# Nanobody variants against the HIRAN protein from Prolixibacteraceae

Target sequence: MNRFDFIKRIFLSGAAALVAKHAGAGVPERTTEIYLNSPYIAGFKYYNGSELEKHLKKNDELTLQRQPENPHDYFAVEVFRKNQKLGYLPRTDNKIVARMMDQGVKVKARIRSIDPEAQPFKRVKIRVYSEIKTGKM

Starting nanobody, numbered sequentially like the target: EVQLVESGGGLVQAGGSLGLSCSASGLTSSIISMGWYRQAPGKQREFVARILGDGSTGYADTVKGRFTISRDNAKNTVYLQMNSLKPEDTAVYYCSSYVITGERYWGQGTLVTVSS

This is the structural model for those sequences.
Amino acid sequence: MNRFDFIKRIFLSGAAALVAKHAGAGVPERTTEIYLNSPYIAGFKYYNGSELEKHLKKNDELTLQRQPENPHDYFAVEVFRKNQKLGYLPRTDNKIVARMMDQGVKVKARIRSIDPEAQPFKRVKIRVYSEIKTGKM
Amino acid sequence: EVQLVESGGGLVQAGGSLGLSCSASGLTSSIISMGWYRQAPGKQREFVARILGDGSTGYADTVKGRFTISRDNAKNTVYLQMNSLKPEDTAVYYCSSYVITGERYWGQGTLVTVSS
Repeated sequence: MNRFDFIKRIFLSGAAALVAKHAGAGVPERTTEIYLNSPYIAGFKYYNGSELEKHLKKNDELTLQRQPENPHDYFAVEVFRKNQKLGYLPRTDNKIVARMMDQGVKVKARIRSIDPEAQPFKRVKIRVYSEIKTGKM
Repeated sequence: EVQLVESGGGLVQAGGSLGLSCSASGLTSSIISMGWYRQAPGKQREFVARILGDGSTGYADTVKGRFTISRDNAKNTVYLQMNSLKPEDTAVYYCSSYVITGERYWGQGTLVTVSS
């Protein structure tokens, strides 16, 4: 049975859309989270942290932005909640992430925990991860 | 559809000044930063300047003190004032916008030529 006869038969039987969609469409896109690290946000007290702290919660999505022009750290990666800067990935944990982002890899972050009683450099812990689409191997 | 439209490029003598502008339209996500990059012939595109949503700015070392980035939120427009221009500033200048989804958008570019 060639591919054309198979598609035609399935179209008539009510399973055609599923099999044809399975070959190219109708399969839900799924992602797998690849864990990278879980640093604390560096520089939290010097940016919008004190005003925004009341609004931060576990699992808040964060956006990372590369800052290769940073005069003190070529591997600098900035951390944002919405459009407000919270600080940086720490220098001790940013090089691999920065290199991945420079190569076009989408790297994401979210808040893992918040301890309002901790010093600012240990107040907000985040999870840094990448996503890959598992249905497109 | 996201569109970034640059204007203000042209020919200027060394030591002169030139102002660029960039208008953004069609953005559906909140903007993290807008900025300028440039590409000289035979070179890689390089960062020039950026401005964040809170108004804070960043500059490449090669342009600090000579270039000033600013924005007009009411017009959704970013500007680059370029003073004390040098021949090595000759490049195509690209406007860029980076949004909360992690996507970066580019304009088509405007040519700046600095003659000696």

All structures and binding outcomes described here were predicted by computation, and none was measured.

## Contacts with target N83, K106 and Q65

G53S+T101S raised computed binding over the starting design and became the incumbent. Neither original residue had held a steady target contact. In CDR2, S53 now lay against target N83 and hydrogen-bonded to its backbone, while in CDR3 the backbone of S101 bonded to target K106. Either new link may have helped.

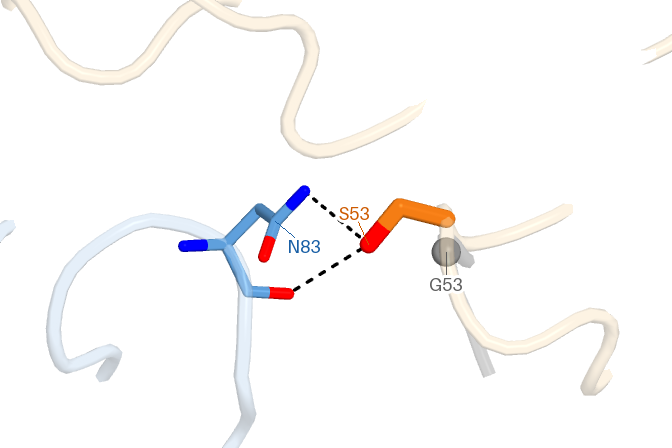
G53S beside target N83, with old side chains in gray, new ones in orange and target residues in blue. Here and below, any dashes link polar atoms that lie close in one sampled model; a bond that most other predictions lack is treated as absent in the text.

With R104Y in CDR3, computed binding went up again, and the mutation was kept. The arginine had only grazed target Q65, whereas the tyrosine hydrogen-bonded to it. Binder R50 also gained a bond to Q65, and binder Y98 met target T63. The rigid ring may have helped organize polar groups around the glutamine's amide.

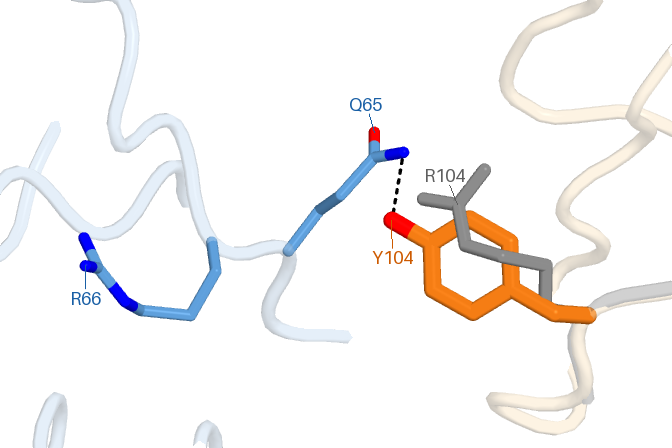
R104Y near target Q65 and R66, with the old binder superposed on the new pose.

## The target strands around T63, Q65 and F80

S33G+Y98M+I100L sent computed binding down sharply. In the incumbent, S33 of CDR1 hydrogen-bonded to target Q65. In CDR3, Y98 covered target T63, L64 and Q65 and bonded to the L64 backbone, while I100 rested on target K82 and N83 and bonded to T63 through its own backbone. The variant had no reliable pose, and no single mutation could be blamed.

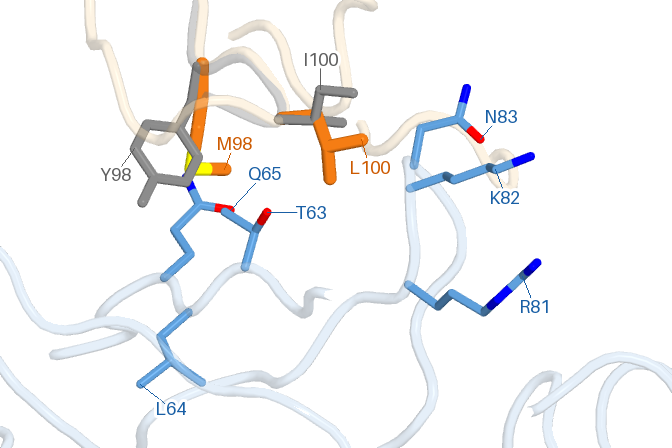
Y98M and I100L near target T63, L64, Q65, K82 and N83, with the variant placed on the earlier pose.

Computed binding also fell steeply for I32M+Y98S. In CDR1, methionine kept the isoleucine's contacts with target T63 and F80 but exchanged N83 for Q65. Serine, far smaller than tyrosine, only brushed Q65. The binder shifted, bringing framework Y37 and R45 to target D102 and Q103, respectively, and parting binder L52 from F80. Losing the ring's broad surface was one plausible cause.

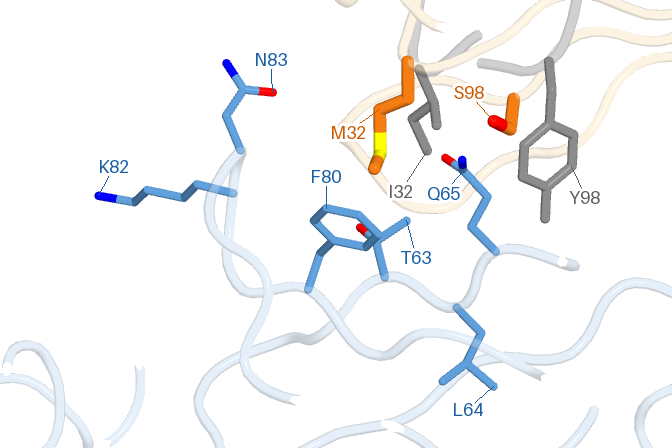
I32M and Y98S beside target T63, L64, Q65, F80, K82 and N83.

S33N increased computed binding and was carried forward. Asparagine hydrogen-bonded to target Q65, as serine had, but the pose shifted and binder I100 left target N83. A longer side chain with both donor and acceptor groups may have suited the glutamine better, although the contacts alone did not explain the gain.

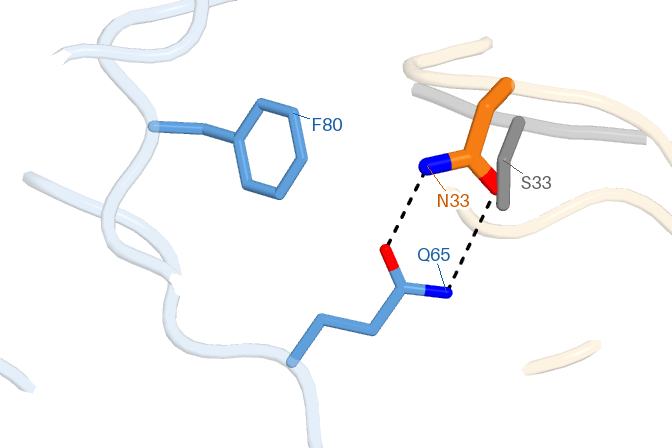
S33N beside target Q65 and F80.

I100Q produced a large drop in computed binding. The nanobody adopted another pose, in which glutamine merely skimmed target N83. The isoleucine's packing on target K82 and its backbone bond to T63 were both gone. In this background, the nonpolar branch may have helped hold CDR3 in place.

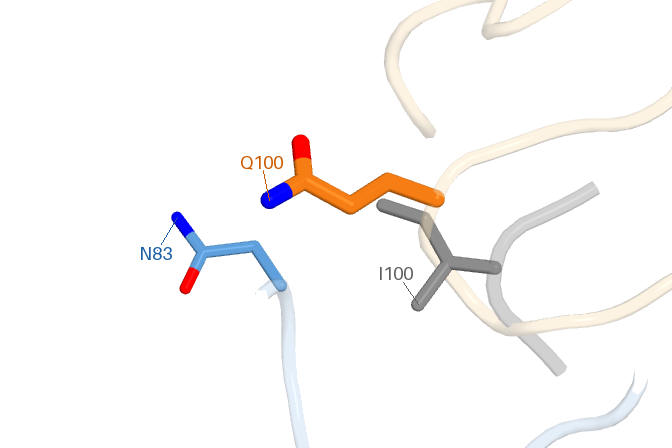
I100Q near target N83, with the old binder superposed on the new pose.

Computed binding went far down with I32V. Isoleucine had nestled against target T63, F80 and N83, but valine, shorter by one carbon, made only glancing contact with Q65 in a different pose. This patch appeared to require a close fit as well as a nonpolar side chain.

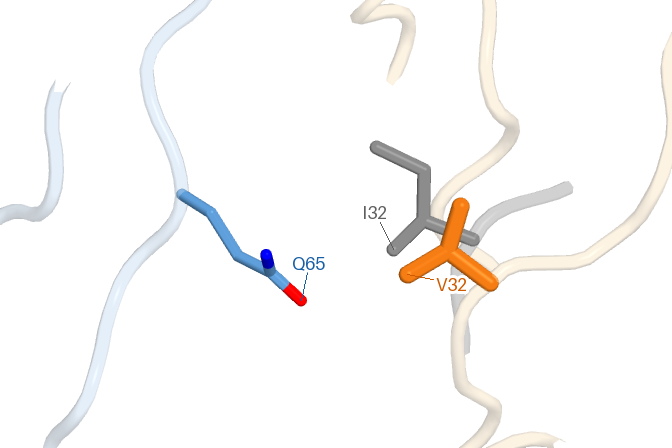
I32V near target Q65, with the old binder superposed on the new pose.

R50Y in CDR2 lowered computed binding greatly and left the docking uncertain. Arginine had hydrogen-bonded to target Q65 and formed a salt bridge with E78, despite the nearby positive charge of target K85. Neutral tyrosine could not replace that charge pairing, which probably contributed to the loss.

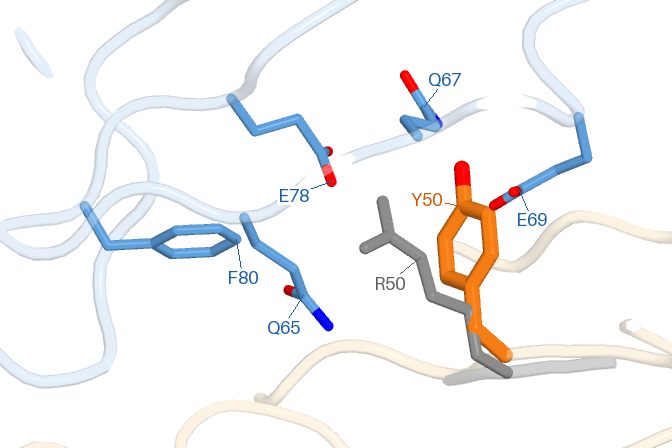
R50Y near target Q65, Q67, E69, E78 and F80, with the variant placed on the earlier pose.

For L52V+D54L, both in CDR2, computed binding dropped heavily. Leucine had lain against target F80 and K85, while aspartate had scarcely reached target N48. No dependable pose emerged. Valine may have been too short to reach the F80 ring, but the loss of aspartate could also have mattered.

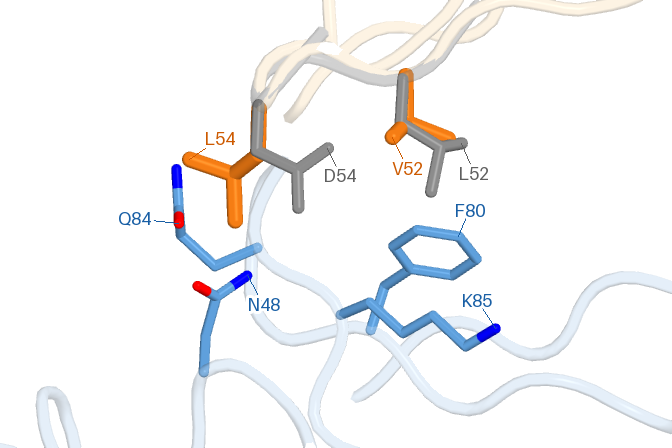
L52V and D54L near target N48, F80, Q84 and K85, with the variant placed on the earlier pose.

I32N likewise took computed binding far down, with no trustworthy pose. It put a polar amide where isoleucine had met target T63, F80 and N83. Taken with the valine result, this suggested that both shape and hydrophobicity counted beside the aromatic ring.

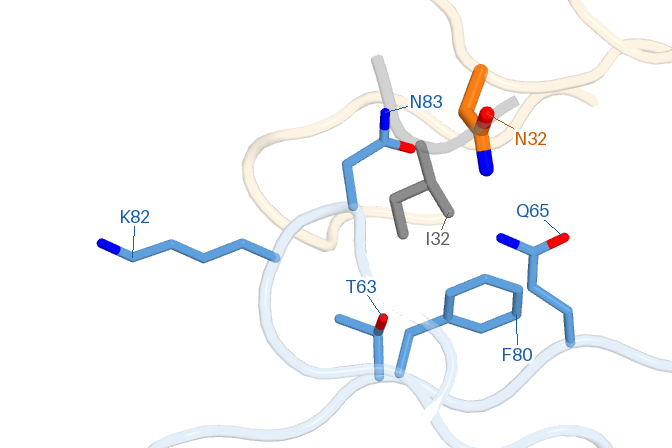
I32N beside target T63, Q65, F80, K82 and N83.

G102S in CDR3 caused a steep decline in computed binding. Glycine had lightly touched target T63, and serine found no lasting partner. As the pose shifted, binder I32 lost target T63 and F80, and binder R50 traded its Q65 bond for contact with Q67 and a salt bridge to E69. The loop may have needed a backbone conformation that glycine adopts more readily.

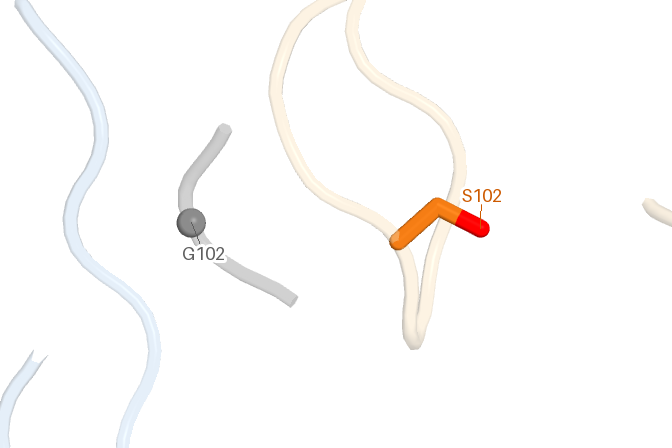
G102S, with the old binder superposed on the new pose and no target residue close enough to draw.

Computed binding was much lower with Y98L, and the complex could not be placed with confidence. Tyrosine had lain along target L64 and Q65 and hydrogen-bonded to the L64 backbone. Leucine offered neither a flat ring nor a hydroxyl, so hydrophobicity alone seemed insufficient.

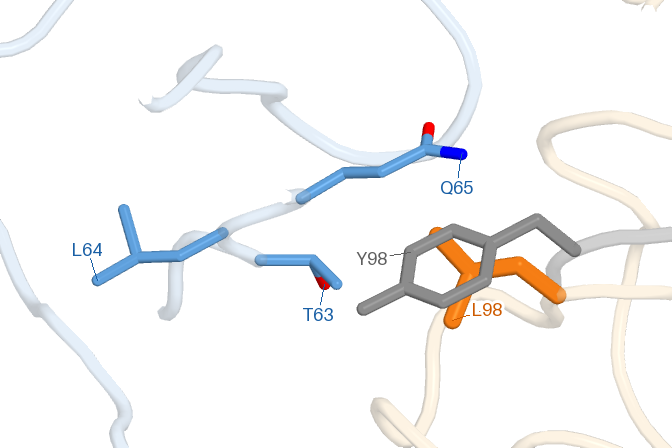
Y98L beside target T63, L64 and Q65.

## The target's N83 loop and its surroundings

S53T left computed binding essentially unchanged, and the incumbent kept its serine. Threonine reproduced both the packing on target N83 and the bond to its backbone. The shared hydroxyl probably did the work, with the extra methyl simply tolerated.

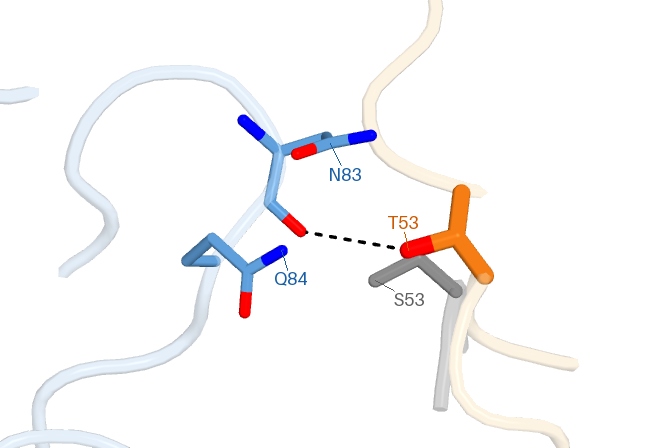
S53T beside target N83 and Q84.

Under S53N+D54E+Y104I, computed binding went down by a wide margin, and no credible pose remained. The variant replaced the serine bonded to target N83, lengthened the acid near target N48 and removed the tyrosine bonded to target Q65. Isoleucine has no side-chain group to restore that last bond, but the three effects could not be separated.

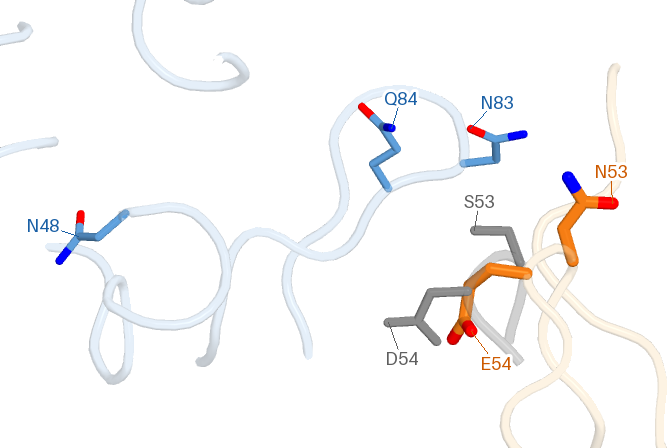
S53N and D54E beside target N48, N83 and Q84.

D54G reduced computed binding, though less drastically. The aspartate's faint contact with target N48 disappeared, as did the bond from binder R50 to target Q65. Aspartate may have acted indirectly, steadying a CDR2 loop that glycine made more flexible.

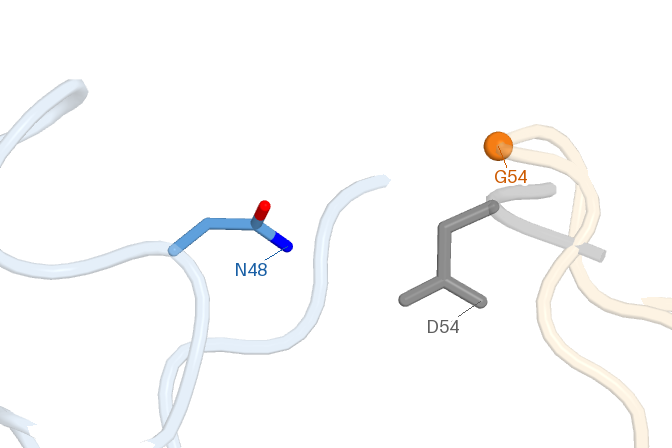
D54G beside target N48.

## CDR2 and CDR3 across target T63, Q65 and N83

G58N+Y98F+I100Q moved computed binding up and became the incumbent. In CDR2, N58 just reached target Q67, where glycine had had no steady contact. F98 lacked the tyrosine's bond to the target L64 backbone but lay on T63 and Q65, suggesting that the ring mattered more than the hydroxyl. Q100 preserved the isoleucine's backbone bond to target T63 and its packing on K82. Because I100Q alone had sharply lowered computed binding, its effect evidently depended on the accompanying mutations. None of the three could be credited individually.

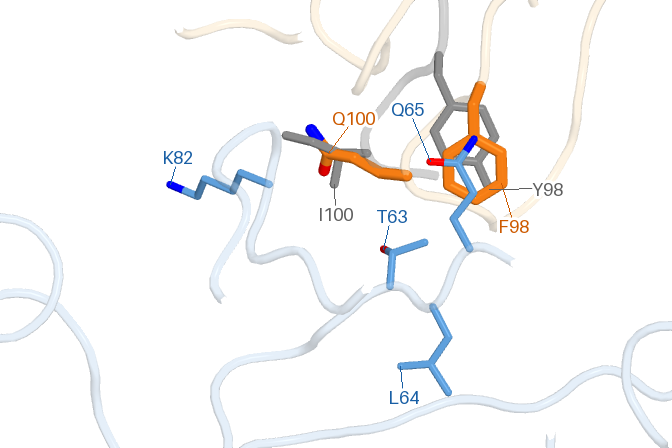
Y98F and I100Q beside target T63, L64, Q65 and K82.

S53P+S101I brought a large fall in computed binding. Proline still touched target N83 but, lacking a hydrogen-bond donor, no longer bonded to its backbone. I101 lost the serine's backbone link to target K106, and binder L52 left target K85. A salt bridge from binder E103 to K106 and packing of binder Y104 on target Q65 apparently did not compensate.

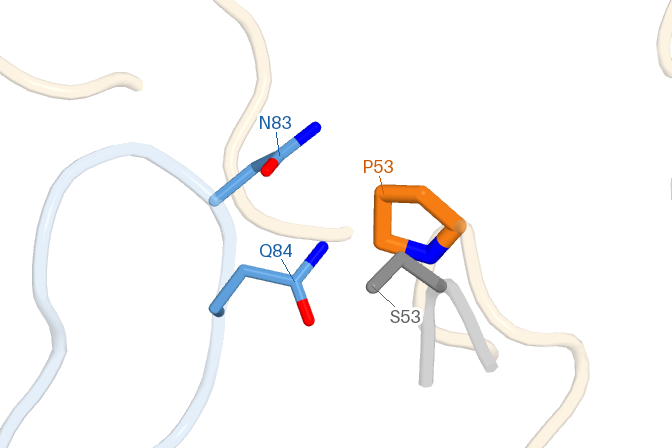
S53P beside target N83 and Q84.

The reversion Y104R drove computed binding far down. Arginine again only grazed target Q65, to which tyrosine had hydrogen-bonded. Binder R50, L52 and S101 also lost their respective links to target Q65, K85 and K106, although binder E103 paired with K106. Tyrosine thus seemed to support contacts well beyond its own.

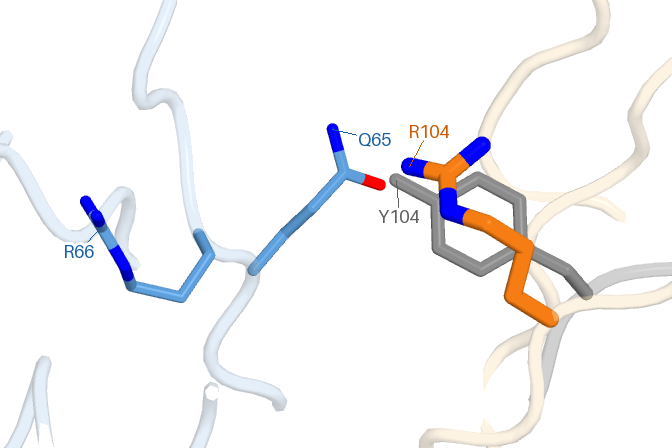
Y104R beside target Q65 and R66.

## The complete interface

The best design carried S33N, G53S, G58N, Y98F, I100Q, T101S and R104Y. Its computed binding was far above that of the starting nanobody, and its interface was predicted with confidence.

Final sequence: EVQLVESGGGLVQAGGSLGLSCSASGLTSSIINMGWYRQAPGKQREFVARILSDGSTNYADTVKGRFTISRDNAKNTVYLQMNSLKPEDTAVYYCSSFVQSGEYYWGQGTLVTVSS

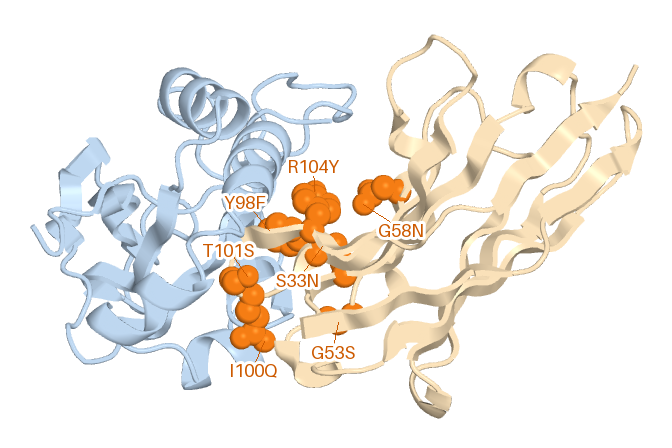
The final complex, with the target in pale blue, the binder in pale orange and side chains that differ from the start as orange spheres.

The predictions favored a binder that surrounded target Q65 with hydrogen-bonding partners: asparagine at 33, arginine at 50 and tyrosine at 104, with the arginine also pairing with target E78. Target F80 was best served by nonpolar I32 and L52, and the strand bearing T63 and Q65 by an aromatic ring at binder position 98.

At the edges, the predictions favored serine or threonine at 53 for the target N83 backbone. They also retained backbone bonds from binder 100 and 101 to target T63 and K106, with the choice of isoleucine or glutamine at 100 depending on context. Binder G102 and D54 were worth keeping despite their slight contacts.

The predictions argued against a smaller or polar residue at 32, a nonaromatic one at 98, loss of the positive charge at 50 and arginine at 104. New salt bridges to target E69 or K106 did not rescue variants that had lost hydrogen bonds elsewhere in the interface.